# Reading a nanobody interface with SmtB

The starting design is a 121-residue nanobody that finds no well-defined place on its target, the HTH-type transcriptional repressor SmtB from Clostridia. Every structure and outcome here reflects how a structure prediction model sees the interface, and none comes from a laboratory measurement.

Target sequence: MNQDDLAVKIFKALGHPVRFKIMKFLCNGPKCVCKLNEEFEYSQANLSQHLRILKDAGLVKNEKVGLEVHYRLYNDNVKNIVDNVEKYVLDYVNNIKETGLV

Starting nanobody: EVQLVESGGGLVQPGGSLRLSCAASGFSVRLNLMSWVRQAPGKGLEWIGRIFFSGTIKYNPSLKSLVTISRDNSKNTLYLQMNSLRAEDTATYYCATLQFDEDTDELEIYWGQGTTVTVSS

Residues are numbered sequentially along each chain, not by an antibody scheme. Edits are always in the binder, whose three binding loops are CDR1, CDR2 and CDR3. Each mutant is made from, and compared with, the current lead, which at first is the starting design.

## The CDR2 loop

The first mutant changes R to G at position 50, and the edit is predicted to be harmful. Glycine removes a long, positively charged side chain and loosens the backbone at the start of CDR2. Either effect could matter, but neither design docks reliably enough for contacts to tell us.

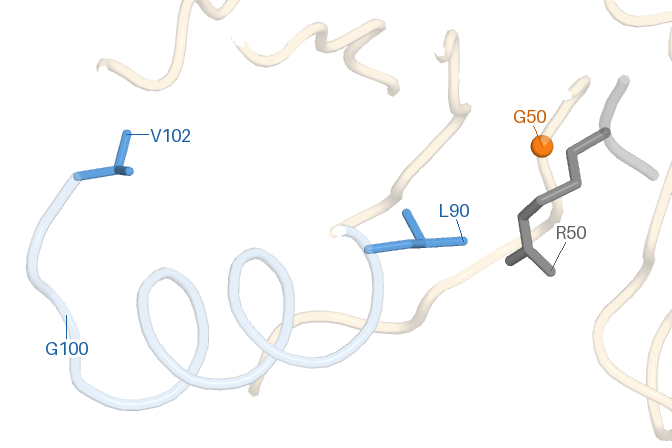
R to G at position 50, with the old side chain in gray, the new residue in orange, and target L90, G100 and V102 in blue. These views use one predicted model apiece and draw its polar contacts as dashes; the text counts only contacts that most of the models share.

Combining F to K at position 52 with S to K at position 54 is predicted to be neutral. An aromatic ring and a small hydroxyl give way to flexible, positive side chains. The placement stays uncertain, and the edits are not kept.

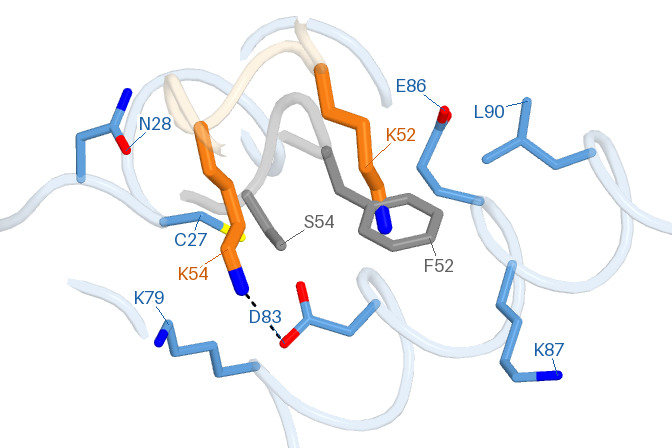
F to K at position 52 and S to K at position 54, with target D83, E86 and K87.

With F to R at position 53, predicted binding is weaker. A charged group may suit this spot less well than a hydrophobic ring, though there is no dependable docking geometry to check that against.

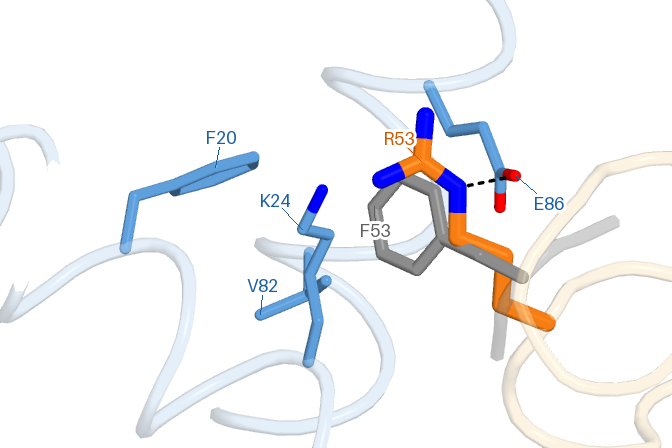
F to R at position 53, with target F20, K24, V82 and E86.

A mutant carrying F to V at position 53 and S to W at position 54 underperforms in silico. The pair effectively moves aromatic bulk one residue along the loop. The complex remains poorly defined, and the effects of the two edits cannot be separated.

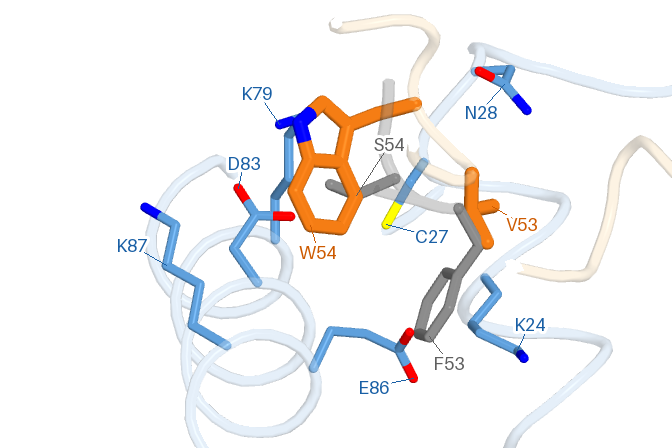
F to V at position 53 and S to W at position 54, with target K24, C27, D83 and E86.

Changing S to T at position 54 is predicted to be harmless, but brings no gain. Threonine keeps the hydroxyl and adds a methyl group, so a similar result is chemically reasonable. The binder still has no settled position, and serine stays.

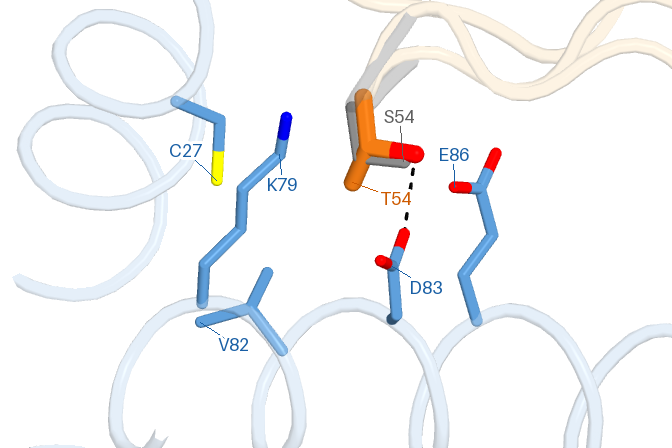
S to T at position 54, with target C27, K79 and D83.

## CDR3 and CDR2 along the target's helices

Together, S to Y at position 54 and L to F at position 98 are predicted to be deleterious. Both CDR2 and CDR3 receive a larger, aromatic side chain, but without a reliable placement there are no contacts to explain the loss. The starting design remains the current lead.

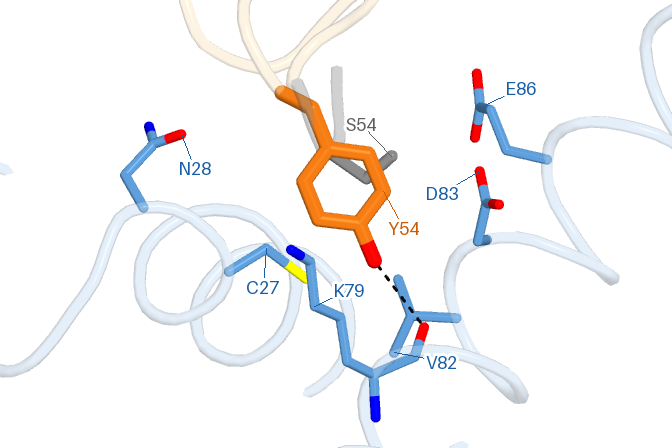
S to Y at position 54, with target C27, N28, K79 and D83.

The edit L to V at position 107, in CDR3, is predicted to boost binding. The nanobody now takes up a well-defined position, with its V107 resting against V93 on a target helix. Valine is still hydrophobic but is shorter and less flexible than leucine, which may help the loop fit against this nonpolar spot. As the only change, it earns the credit, and the mutant becomes the current lead.

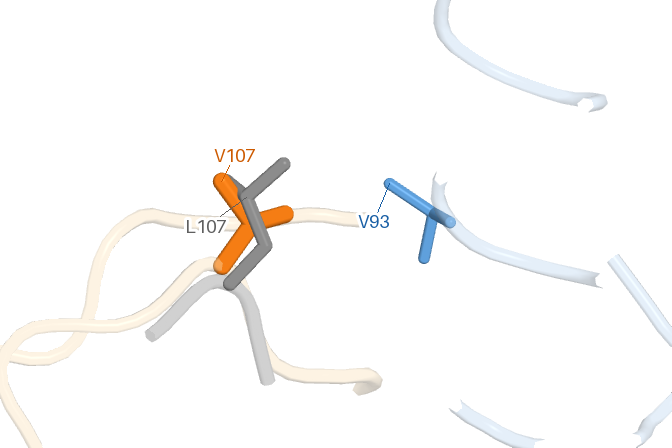
L to V at position 107, with target V93.

Pairing F to Y at position 52 with F to A at position 53 is predicted to be beneficial. Binder F52 lies against target E86, K87 and L90, whereas Y52 meets D83, E86 and K87, a charged patch that may suit its more polar ring. Binder F53 touches target F20, K24, V82 and E86. Alanine keeps only the K24 packing, yet retains the backbone hydrogen bonds to target N28 and E86.

Elsewhere, binder L33 gains packing and a backbone hydrogen bond with target E86, and binder W47 bonds to the backbone of target V102. Binder K58 moves away from the like charge of target K87, while binder W111 loses touch with target L101. Removing a large ring may let the whole binder settle differently, although neither edit is tested alone. Both join V107 in the current lead.

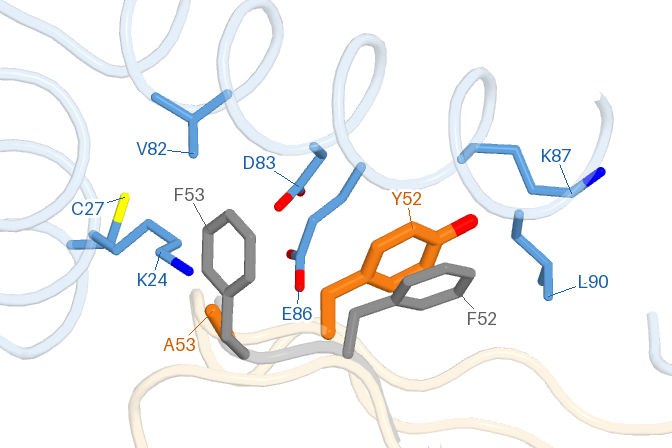
F to Y at position 52 and F to A at position 53, with target K24, D83, E86 and K87.

Predicted binding is weaker after Y to H at position 52 and S to Y at position 54. Binder H52 hydrogen bonds to target E86 but gives up D83 and K87. In the current lead, binder S54 sits against target C27 and K79 and bonds to D83. Y54 instead lies against target K24, F25 and E39, bonding to E39 and, through its backbone, to N28.

The binder shifts as well. Its V107 and I109 pick up target K97, while its R30 loses target F25 and its L31 loses target K24. Tyrosine may be displacing CDR1 from that surface, a reminder that new contacts can cost existing ones. Neither edit is kept.

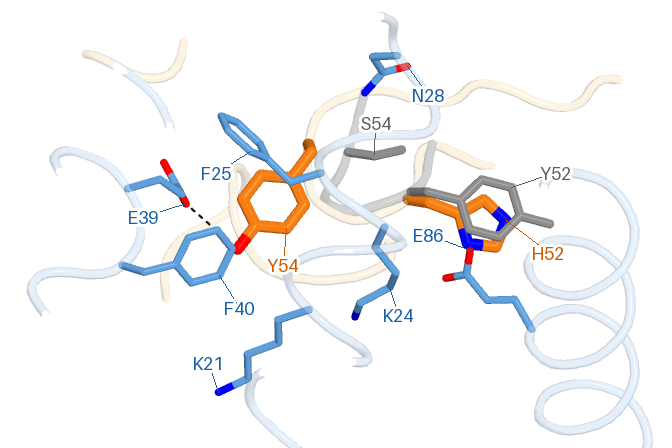
Y to H at position 52 and S to Y at position 54, with the old binder overlaid on the new pose beside target K24, F25, E39 and E86.

## CDR1 and the center of the interface

The combination of R to G at position 30 and A to L at position 53 is predicted to diminish binding sharply. In CDR1, R30 leans on target F25, and G30 trades that contact for a backbone hydrogen bond to target N28. Binder L53 touches target K24 and E86 but lacks alanine's backbone hydrogen bonds. Packing also disappears between binder L31 and target K24, and between binder S54 and target C27. Leucine may hold the CDR2 backbone away from its partners, though this pair alone cannot assign blame.

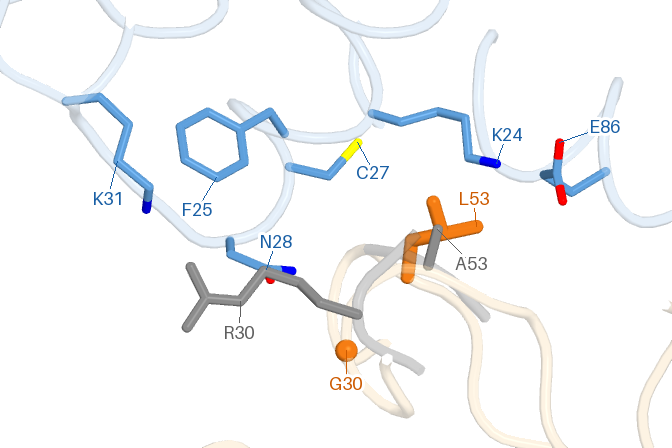
R to G at position 30 and A to L at position 53, with target K24, F25, N28 and E86.

A mutant with R to K at position 50 and L to I at position 98 underperforms badly in silico. Binder R50 lies against target K87, despite their like charges, and hydrogen bonds to the backbone of target V102. Lysine touches target L90 and V102 but makes no such bond. Binder L98 spans target V89, L90 and V93, whereas isoleucine reaches only V93.

Binder L33 also loses target E86, and binder Y52 loses target D83. New contacts with target K97 and L101 do not make up the difference. Both edits preserve charge and general character, so the result suggests that exact shape and hydrogen bond geometry matter here.

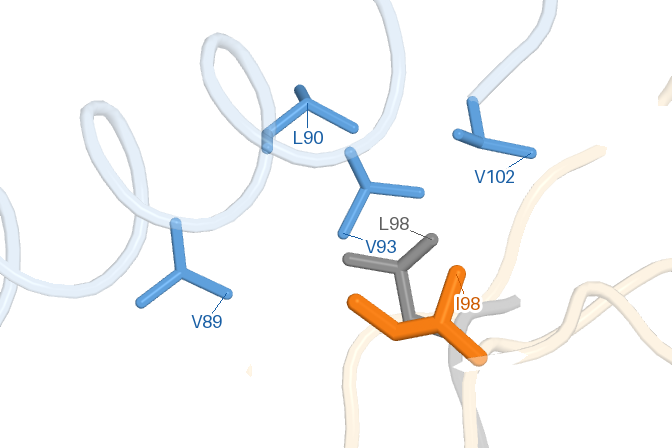
L to I at position 98, with target V89, L90, V93 and V102.

Changing L to S at position 31 along with L to K at position 33 is predicted to be very harmful. In the current lead, L31 covers target K24 and F25, and L33 covers target E86 and L90, with backbone hydrogen bonds to K24 and E86 respectively. The mutant no longer docks in a definite way. These CDR1 leucines probably supply nonpolar packing that a small polar residue and a charged one cannot jointly replace.

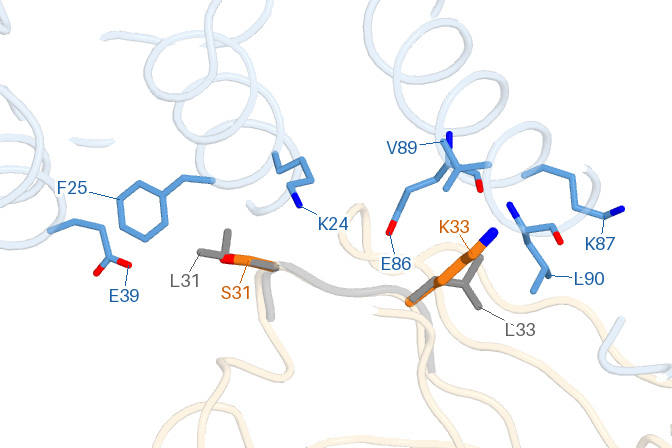
L to S at position 31 and L to K at position 33, overlaid on the earlier pose with target K24, F25, E86 and L90.

With Y to L at position 52 and L to K at position 98, predicted binding is far weaker. The binder loses its defined placement. One edit removes the ring that lies across target D83, E86 and K87. The other puts a charge at a position facing target V89, L90 and V93, where shedding water would likely be costly.

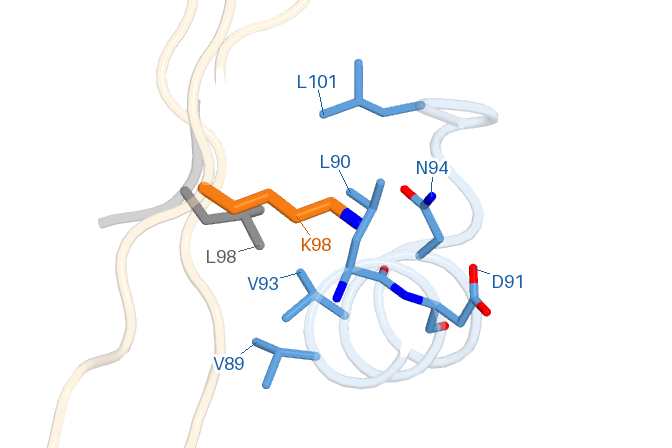
L to K at position 98, overlaid on the earlier pose with target V89, L90 and V93.

Together, R to W at position 50 and A to H at position 53 are predicted to be strongly deleterious. No trustworthy arrangement of the complex remains. Tryptophan may be unable to reproduce arginine's bond to the backbone of target V102, and histidine may crowd the spot where alanine meets target K24, N28 and E86. Either could be responsible.

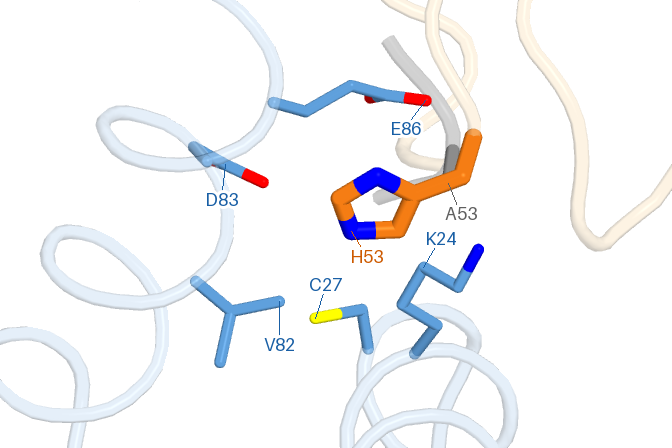
A to H at position 53, with target K24, C27 and E86.

The pair N to P at position 32 and L to R at position 98 is predicted to diminish binding greatly. Again the binder has no clear position. Its N32 only grazes target E86, but proline could distort the backbone between the CDR1 leucines. Arginine, meanwhile, brings a charge to the hydrophobic patch of target V89, L90 and V93.

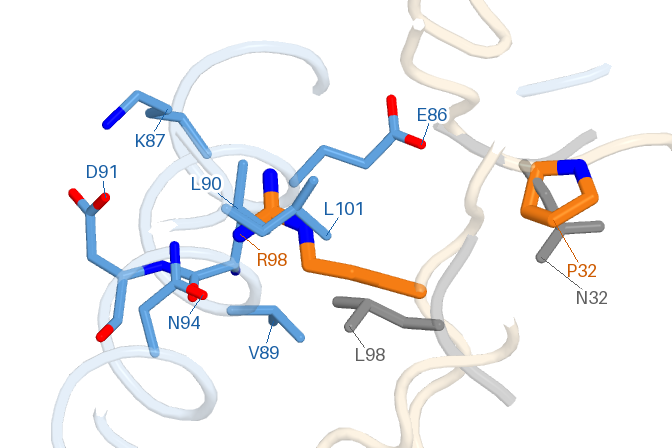
N to P at position 32 and L to R at position 98, overlaid on the earlier pose with target E86, V89 and L90.

On its own, L to R at position 98 is predicted to be severely harmful. The defined docking disappears without any proline edit, so arginine is sufficient for the damage. The likely reason is that target V89, L90 and V93 need a nonpolar partner. Mutants containing phenylalanine or isoleucine here also fall behind, hinting that leucine's shape matters too, although each carries a second edit.

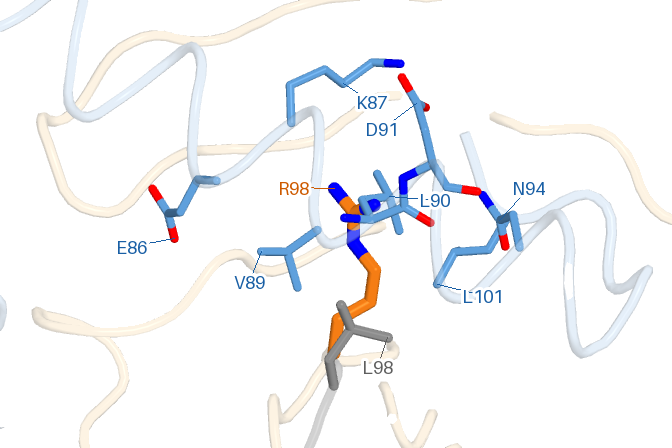
L to R at position 98, overlaid on the earlier pose with target V89, L90 and L101.

## The polar surface facing CDR1 and CDR2

Predicted binding is much weaker with Y to T at position 52 and A to T at position 53. Binder T52 hydrogen bonds to target D83 and touches K87, but lacks tyrosine's packing against D83 and E86. Binder T53 keeps its contact with target K24 and its backbone bond to E86, adds a side-chain bond to E86, and loses the bond to N28. Binder W111 regains target L101. The new hydrogen bonds must compete with water, and may not repay the loss of the ring and of alanine's close fit.

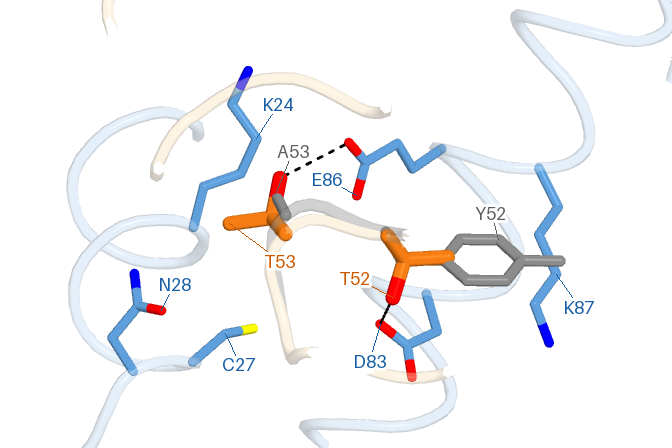
Y to T at position 52 and A to T at position 53, with target K24, N28, D83, E86 and K87.

A mutant combining R to G at position 30 with K to E at position 58 outperforms the current lead in silico. Binder K58, in CDR2, has no lasting target contact, whereas E58 forms a salt bridge with target K87. Binder G30 gives up arginine's contact with target F25 and only brushes N28. Binder Y52 gains target L90, and the backbones of binder S54 and V107 bond to target E86 and K97 respectively. In exchange, binder L33 loses target E86 and binder W47 loses its bond to target V102.

The charge reversal is the more plausible source of the gain, but it is never tested alone. Since G30 is tolerated here, suspicion for its earlier pairing falls mainly on L53. Both G30 and E58 are carried forward.

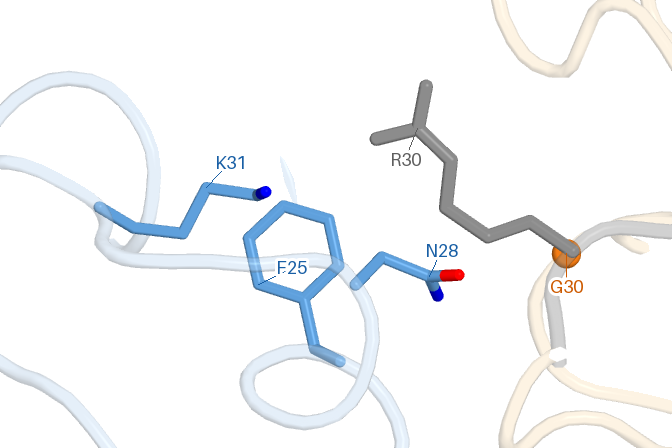
R to G at position 30, with target F25, N28 and K31.

## The whole interface

This last mutant is the best design overall. It carries R to G at position 30, F to Y at position 52, F to A at position 53, K to E at position 58 and L to V at position 107. Its predicted binding is far stronger than that of the starting design, and its interface is modelled with confidence.

Final nanobody: EVQLVESGGGLVQPGGSLRLSCAASGFSVGLNLMSWVRQAPGKGLEWIGRIYASGTIEYNPSLKSLVTISRDNSKNTLYLQMNSLRAEDTATYYCATLQFDEDTDEVEIYWGQGTTVTVSS

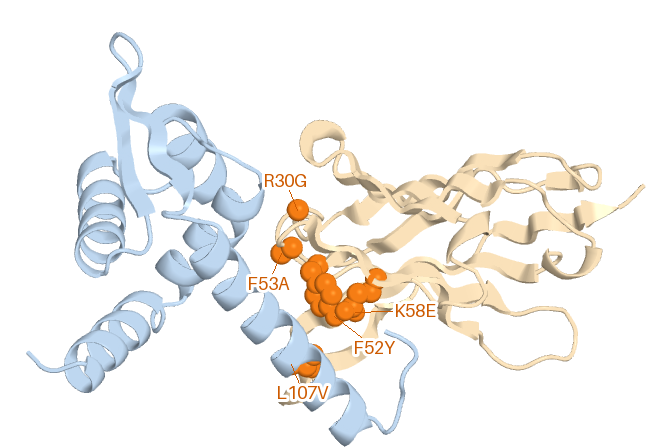
The final complex, with the target in pale blue, the binder in pale orange and the side chains that differ from the start as orange spheres.

The predictions favor a binder that covers this target's nonpolar spots with well-fitted aliphatic side chains. Binder L31 meets target K24 and F25, binder L33 meets target L90, and binder L98 and V107 share target V93. The target's tail is held too, its L101 by binder framework residues L45, W47 and W111, and its V102 by binder L98 and I109, with binder S35 and R50 bonding to the V102 backbone.

In CDR2, the predictions favor an aromatic ring at position 52, lying over target E86, K87 and L90, followed by small residues. Binder A53 and S54 offer their backbones to target E86, while binder S54 and T56 hydrogen bond to target D83. Nearby, binder R71 bonds to target N28. Acidic side chains suit two of the target's lysines, with binder E58 pairing with K87, and binder E106 and E108 with K97.

The clearest thing to avoid is positive charge at binder position 98. With less certainty, because the evidence comes mostly from paired edits, the predictions also disfavor replacing binder R50, making positions 31 and 33 polar, enlarging A53, or placing a large aromatic side chain at position 54.